# Mutating a nanobody against OsmC

The target is the bacterial osmotically inducible protein OsmC.

Target sequence: MVEIDIRYEGGLHTGARHGPSAATLETDAPRDNEGRGEAFSPTDLLATALGSCMLTVMGIVARRHEWPLEGATAHVEKHMVADPVRRVGRLVVRFEMPSGISEEARKVLERTAHTCPVKESLHPDTRVETTFHWSS

Starting nanobody, numbered sequentially rather than by an antibody scheme: EVQLVESGGGLVQAGGSLRLSCAASGFTFFIIFEGWYRQAPGKQRVVVASIFAKGFTLYANSVKGRFTISRDNAKNTVYLQMNSLKPEDTAVYYCAREEYDDSLSLSSWGQGTQVTVSS

Nothing here is measured in an experiment: all structures and effects on binding are computed.

## The aromatic residues of the loops

Step 1 makes F30S and F33L in the binder's CDR1 and Y100L in CDR3. The starting design has no reliable placement on OsmC, so the old residues have no assignable contacts. Given these mutations, the variant is expected to fall short of the starting design in binding. It too lacks a settled position, so contacts cannot explain the loss. The starting design remains the reference, the best design so far, on which each new variant is built.

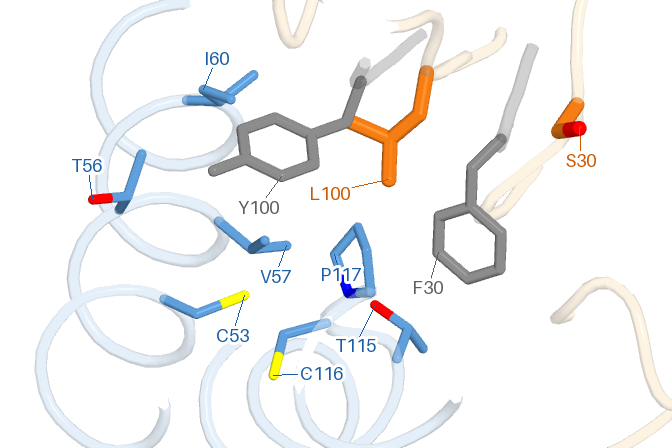
Y100L and F30S near target Thr56, Ile60, Thr115 and Pro117, with old side chains gray, new ones orange and target residues blue. Throughout, dashed lines are the polar contacts of just the one model drawn; some don't hold up in repeat predictions, and the text doesn't count them.

Step 2 makes F30Y alone, adding a hydroxyl to a ring whose partners are unknown. Within the binder, this change increases predicted affinity, and the variant becomes the reference. A definite complex now emerges, with binder Tyr30 lying against target Pro117 and hydrogen-bonding to the backbone of target Thr115. Aromatic rings sit well on proline, and the added hydroxyl probably fixes the loop in place.

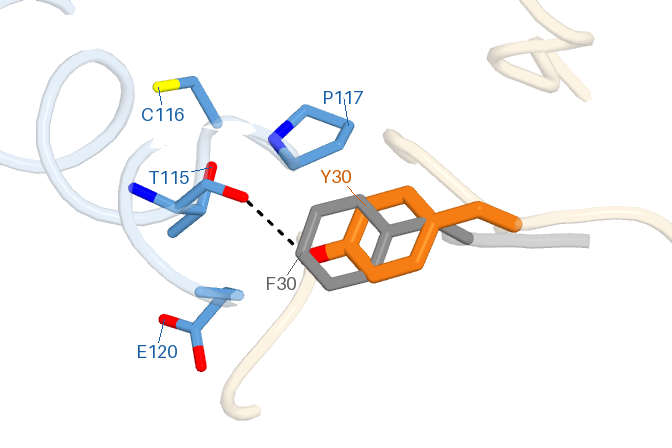
F30Y beside target Thr115, Cys116, Pro117 and Glu120.

Step 3 combines F33Y, F56R and Y100G, one in each binder loop. Phe33 rests on target Val61, Arg64 and His65, Phe56 on target Val108 and Arg111, and Tyr100 on target Thr56, Ile60 and Pro117. The predicted affinity of this variant, set against the reference, comes out far behind. No dependable complex remains. Glycine removes a whole ring, and arginine may be repelled by target Arg111, but the three effects cannot be separated.

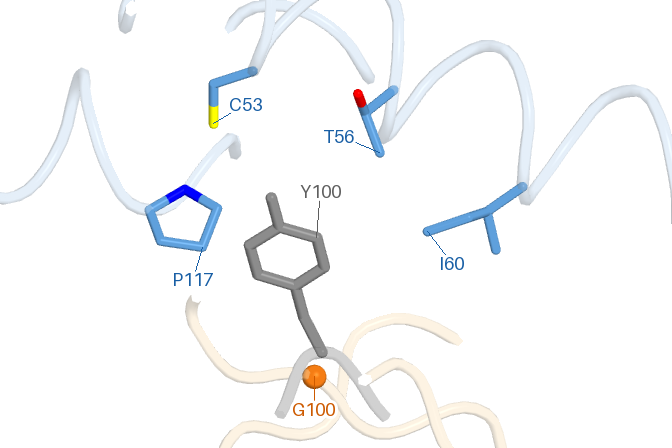
Y100G, with the variant laid onto the reference pose, near target Cys53, Thr56, Ile60 and Pro117.

Step 4 makes K54T and L58D in CDR2, along with Y100A. Binder Lys54 touches target Thr115, Leu58 meets target Trp67, Glu104 and Val108, and Tyr100 covers the patch around target Ile60. In the prediction, this variant looks like a much worse binder than the reference, and its placement becomes uncertain. An aspartate beside target Glu104 and the missing ring at position 100 are both plausible causes, though neither is isolated.

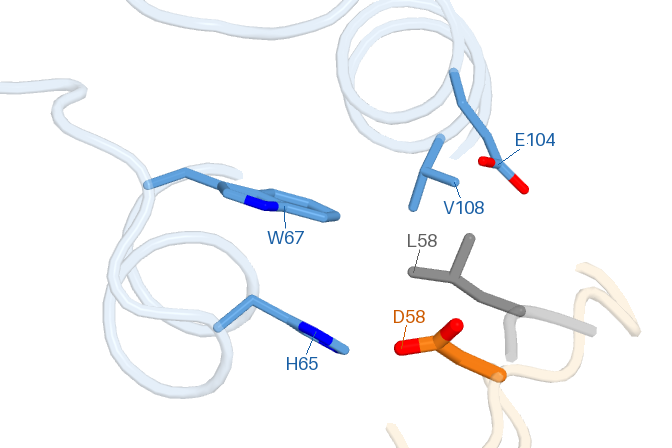
L58D among target His65, Trp67, Glu104 and Val108.

## Facing target His65 and Val108

Step 5 makes F33E in CDR1, putting an acid where a ring contacts target Val61, Arg64 and His65. The takeaway for F33E is that predicted binding improves, and the mutation is carried forward. Binder Glu33 hydrogen-bonds to target His65 and lies against it.

Its neighbours adjust too. Binder Ile32 reaches target Val57, and framework Tyr37 gains packing and a hydrogen bond with target Arg64. Meanwhile binder Ser50 and Phe52 release target His65, and binder Trp109 leaves Arg64. A carboxylate probably suits this polar, basic spot better than a phenyl ring does.

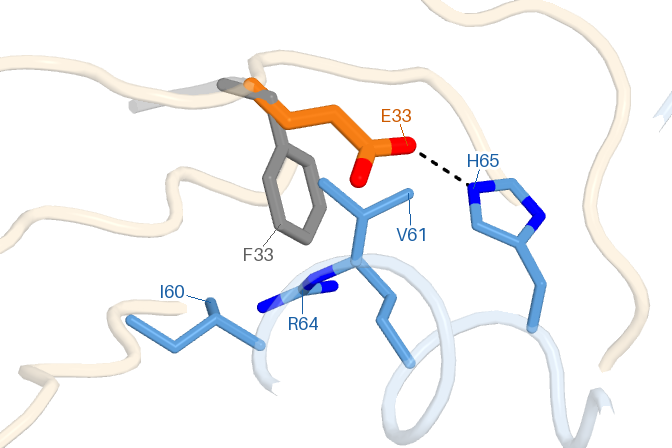
F33E beside target Ile60, Val61, Arg64 and His65.

Step 6 makes F52T in CDR2, where the binder's phenylalanine spans target Val61 and Val108. Given F52T, the variant is expected to fall far short of the reference in binding. It no longer has a credible position on the target. The two valines belong to different helical segments, and threonine is probably too short and too polar to bridge them.

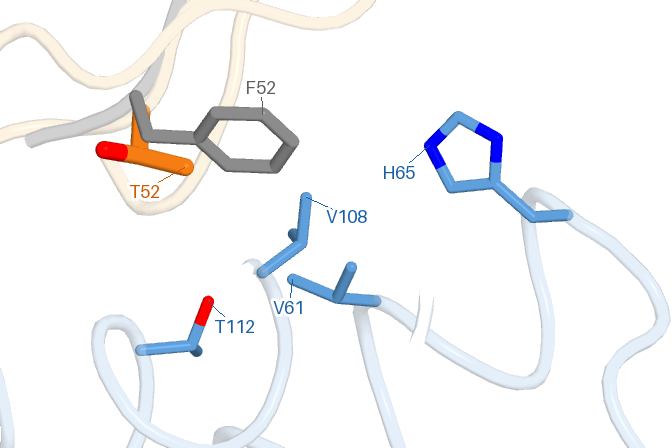
F52T near target Val61, His65, Val108 and Thr112.

Step 7 makes F56Y, also in CDR2, at the ring that leans on target Val108 and Arg111. This change decreases the binder's computed affinity. Tyr56 keeps both partners, but three contacts vanish elsewhere: binder Tyr30 with target Pro117, binder Ala53 with target Thr115, and the salt bridge from binder Lys54 to target Glu120. Accommodating the hydroxyl may shift the binder enough to loosen them.

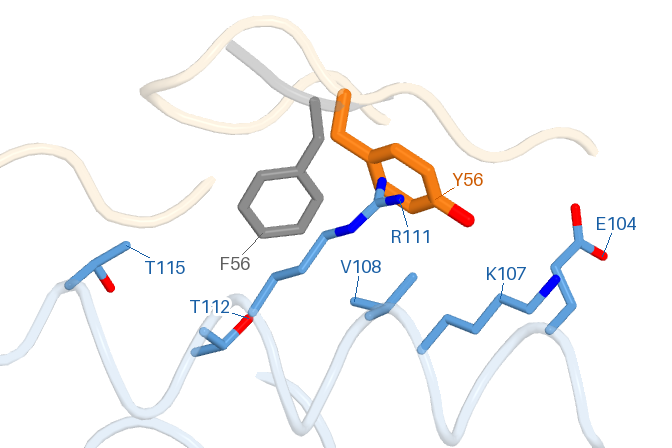
F56Y near target Glu104, Val108, Arg111 and Thr112.

## CDR3 and CDR2 along the target helices

Step 8 combines F29G in CDR1 with E98D and Y100F in CDR3. Binder Phe29 has no lasting target contact. Glu98 lies on target Ile60 and Arg64 and forms salt bridges with Arg63 and Arg64, while Tyr100 covers target Thr56, Ile60 and Pro117. The modelled affinity of this variant, set against the reference, comes out ahead, and all three mutations are kept.

Binder Asp98 retains target Ile60 and the Arg64 salt bridge, Phe100 adds target Val57, and Gly29 stays out of contact. Binder Ser105 loses its touch on Ile60. A plain phenyl ring may suit this largely nonpolar patch, but no single mutation can take the credit.

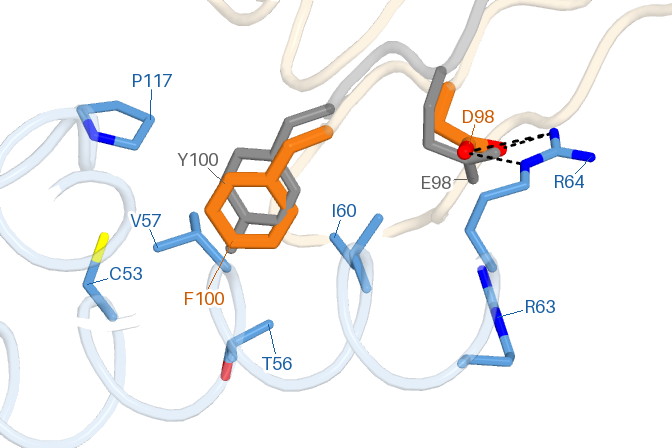
Y100F and E98D near target Val57, Ile60, Arg63, Arg64 and Pro117.

Step 9 makes A96E at the base of CDR3, where the alanine only grazes target Arg64. As modelled, the A96E variant looks like a worse binder than the reference. Yet Glu96 settles against Arg64 with a salt bridge, and binder Val47 gains contact with target His65. These contacts do not explain the result. One possibility is that another acid near binder Asp98 costs more in repulsion and desolvation than it returns.

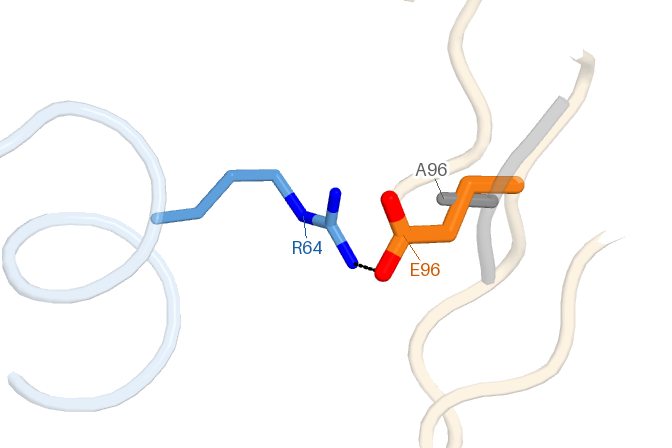
A96E beside target Arg64.

Step 10 pairs F56W with L58N in CDR2. Binder Phe56 now touches target Val108, Arg111 and Thr112, and Leu58 touches target Trp67, Glu104 and Val108. The takeaway for this pair is that predicted binding holds about steady, so the reference is unchanged.

Trp56 keeps target Val108 and Arg111, while Asn58 only brushes Glu104 and Val108. Binder Val47, Lys54 and Asp98 gain packing, but binder Tyr37 loses its hydrogen bond to target Arg64, and binder Lys64 its salt bridge to target Glu104. The gains and losses may roughly cancel.

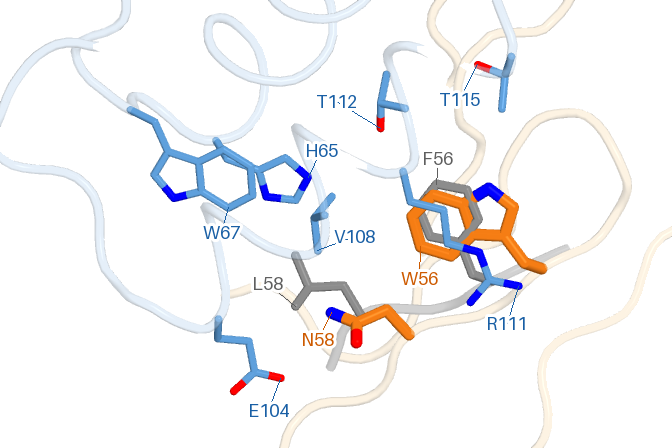
F56W and L58N near target Trp67, Glu104, Val108 and Arg111.

## CDR1 between target Val57 and Pro117

Step 11 makes I32N in CDR1, where the isoleucine sits against target Val57 and Ile60. Given I32N, the variant is expected to bind far more weakly than the reference. No well-defined complex results. Asparagine is similar in size, so the likely problem is polarity: its amide needs hydrogen-bond partners that these two hydrocarbon side chains cannot supply.

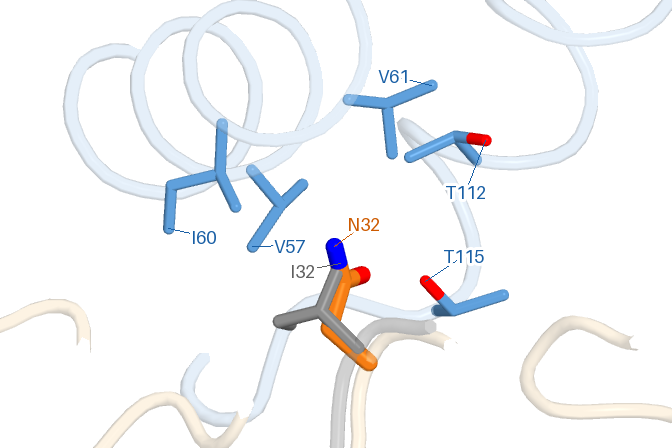
I32N near target Val57, Ile60 and Val61.

Step 12 makes Y30R. Binder Tyr30 hydrogen-bonds to the backbone of target Thr115 and rests on both Thr115 and Pro117. The change lowers the binder's predicted affinity. Arg30 preserves the hydrogen bond and the proline contact, and adds packing and a salt bridge with target Glu120. Binder Phe100 and Ser105 gain contacts too. However, neither residue 30 nor binder Ala53 now lies against Thr115, which suggests that a rigid ring fits here better than a flexible charged chain.

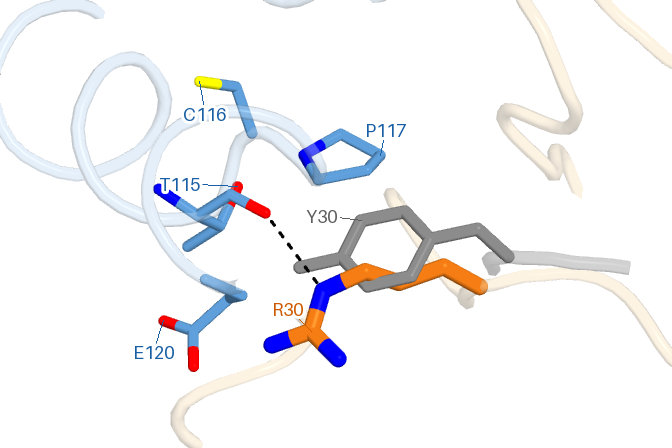
Y30R beside target Thr115, Pro117 and Glu120.

Step 13 makes I32W, again replacing the binder side chain that meets target Val57 and Ile60. The computed affinity of the I32W variant, set against the reference, comes out far behind, and the binder cannot be placed with confidence. Tryptophan is hydrophobic but probably too bulky. Together with I32N, this suggests that the site selects for both size and nonpolar character.

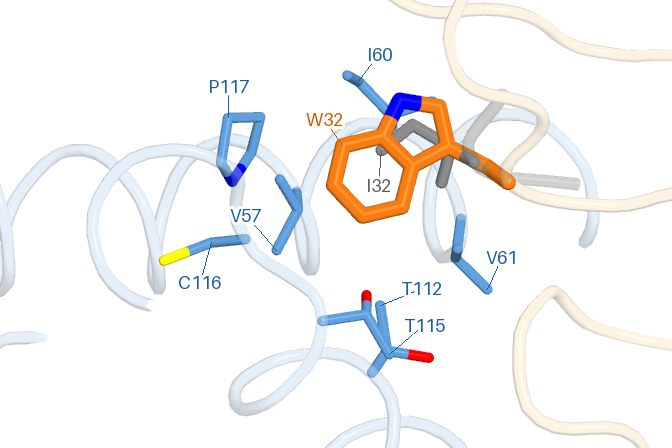
I32W near target Val57, Ile60, Val61, Thr112 and Thr115.

Step 14 combines Y30D in CDR1, S50T in CDR2 and D101N in CDR3. Binder Tyr30 holds target Thr115 and Pro117, Ser50 just reaches target His65, and Asp101 has no persistent partner. In the prediction, this variant looks like a far worse binder than the reference.

Neither Asp30 nor Asn101 engages the target steadily. Binder Thr50 and Leu58 lie against target His65, and binder Asp102 and Leu104 find new partners. However, binder Ile32 leaves target Val57, and binder Ala53 and Lys54 leave target Thr115. Loss of the tyrosine anchor is a likely contributor, although this step does not isolate it.

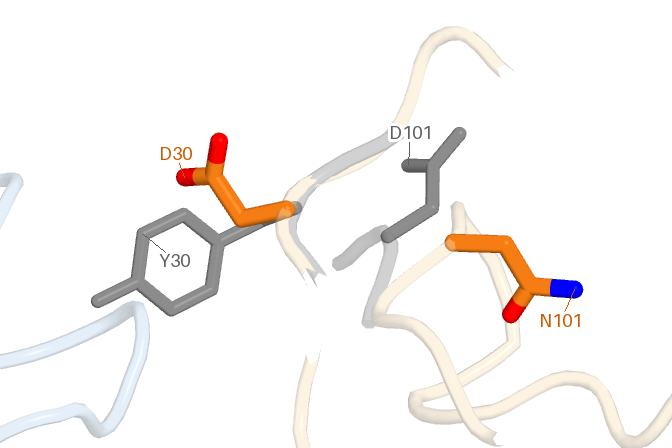
Y30D and D101N, with the reference binder laid onto the variant's pose.

## Around target Arg64 and Glu120

Step 15 makes R97N and L104P in CDR3. Binder Arg97 makes only glancing contact with target Arg64, and Leu104 has no stable contact. The takeaway for this pair is that predicted binding improves, and both mutations enter the reference.

Asn97 and Pro104 are no more engaged than their predecessors, but binder Phe100 now reaches target Cys53. Direct contacts therefore explain little. Removing a positive charge near Arg64 may help, as may stiffening the loop with proline.

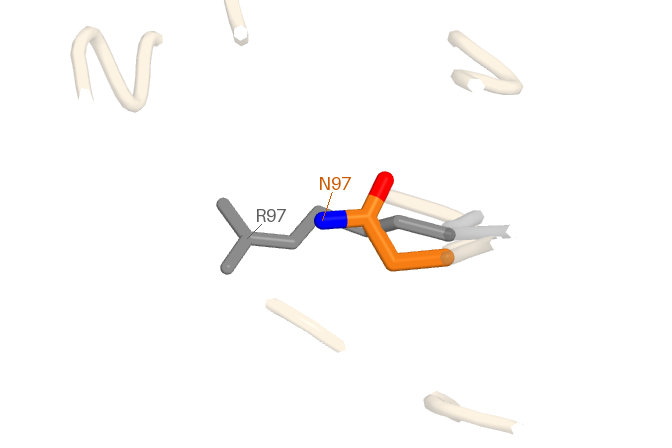
R97N in CDR3, with no target residue near enough to be drawn.

Step 16 makes D98T in CDR3, where the aspartate touches target Ile60 and forms a salt bridge with target Arg64. Given D98T, the variant is expected to fall far short of the reference in binding. Thr98 and the backbone of binder Asn97 both hydrogen-bond to Arg64, but the salt bridge and the Ile60 contact are gone, and binder Trp109 loses its contact with Arg64. Neutral hydrogen bonds seem a poor substitute for this charge pair.

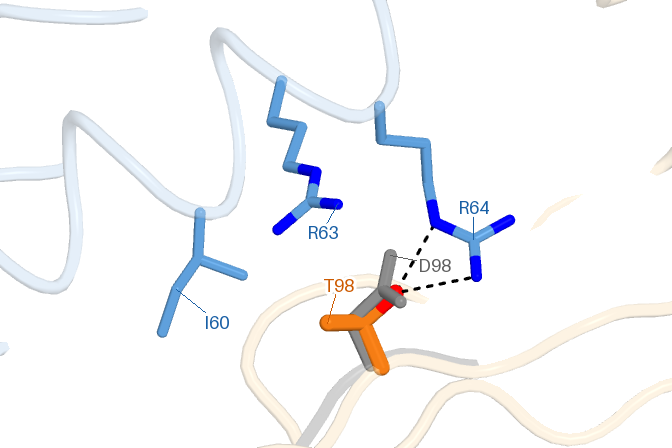
D98T beside target Ile60, Arg63 and Arg64.

Step 17 makes K54L in CDR2, where the lysine lies along target Thr115 and pairs with target Glu120. Within the binder, this change decreases modelled affinity, and the reference stands. Leu54 still touches Thr115 but cannot form the salt bridge, so the missing charge is the likely cause.

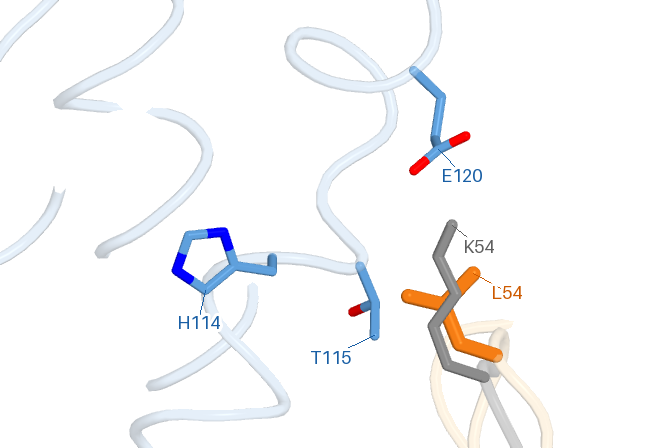
K54L near target His114, Thr115 and Glu120.

## The whole interface

The best design overall is the one from step 15, carrying F29G, F30Y, F33E, R97N, E98D, Y100F and L104P. It is predicted to bind far better than the starting design, with moderate confidence in the modelled interface.

Final sequence: EVQLVESGGGLVQAGGSLRLSCAASGFTGYIIEEGWYRQAPGKQRVVVASIFAKGFTLYANSVKGRFTISRDNAKNTVYLQMNSLKPEDTAVYYCANDEFDDSPSLSSWGQGTQVTVSS

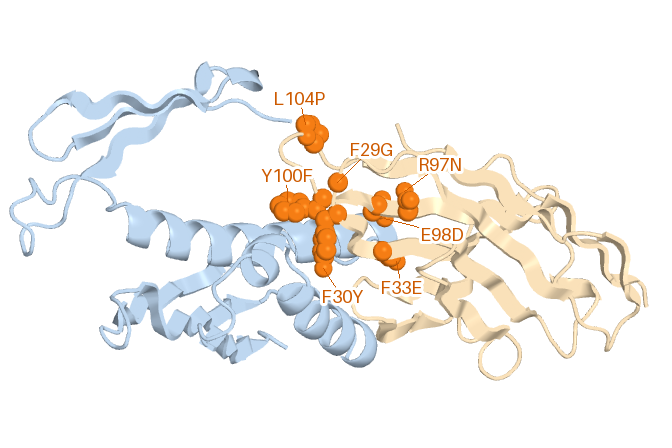
The final complex, with the target pale blue, the binder pale orange and side chains that differ from the start shown as orange spheres.

The predictions favor a binder with a closely fitted nonpolar centre. That means a medium-sized aliphatic residue at 32 against target Val57, and a ring at 52 bridging target Val61 and Val108. A ring at 100 covers target Cys53, Thr56, Val57, Ile60 and Pro117, although this position is never mutated alone. Binder Phe56 and Leu58 extend the surface around target Val108, where tryptophan and asparagine together serve about as well.

Around this centre, the predictions favor specific polar partners: tyrosine at 30 for target Thr115 and Pro117, glutamate at 33 for target His65, an acid at 98 for target Arg64, and lysine at 54 for target Glu120. The framework also takes part, with binder Tyr37 and Trp109 on target Arg64 and binder Lys64 paired with target Glu104.

The predictions disfavor a polar or oversized side chain at 32, a small polar one at 52, and removal of the charge at 54 or 98. They also argue against tyrosine at 56, and against arginine at 30 or glutamate at 96, even though each of those two makes a new salt bridge.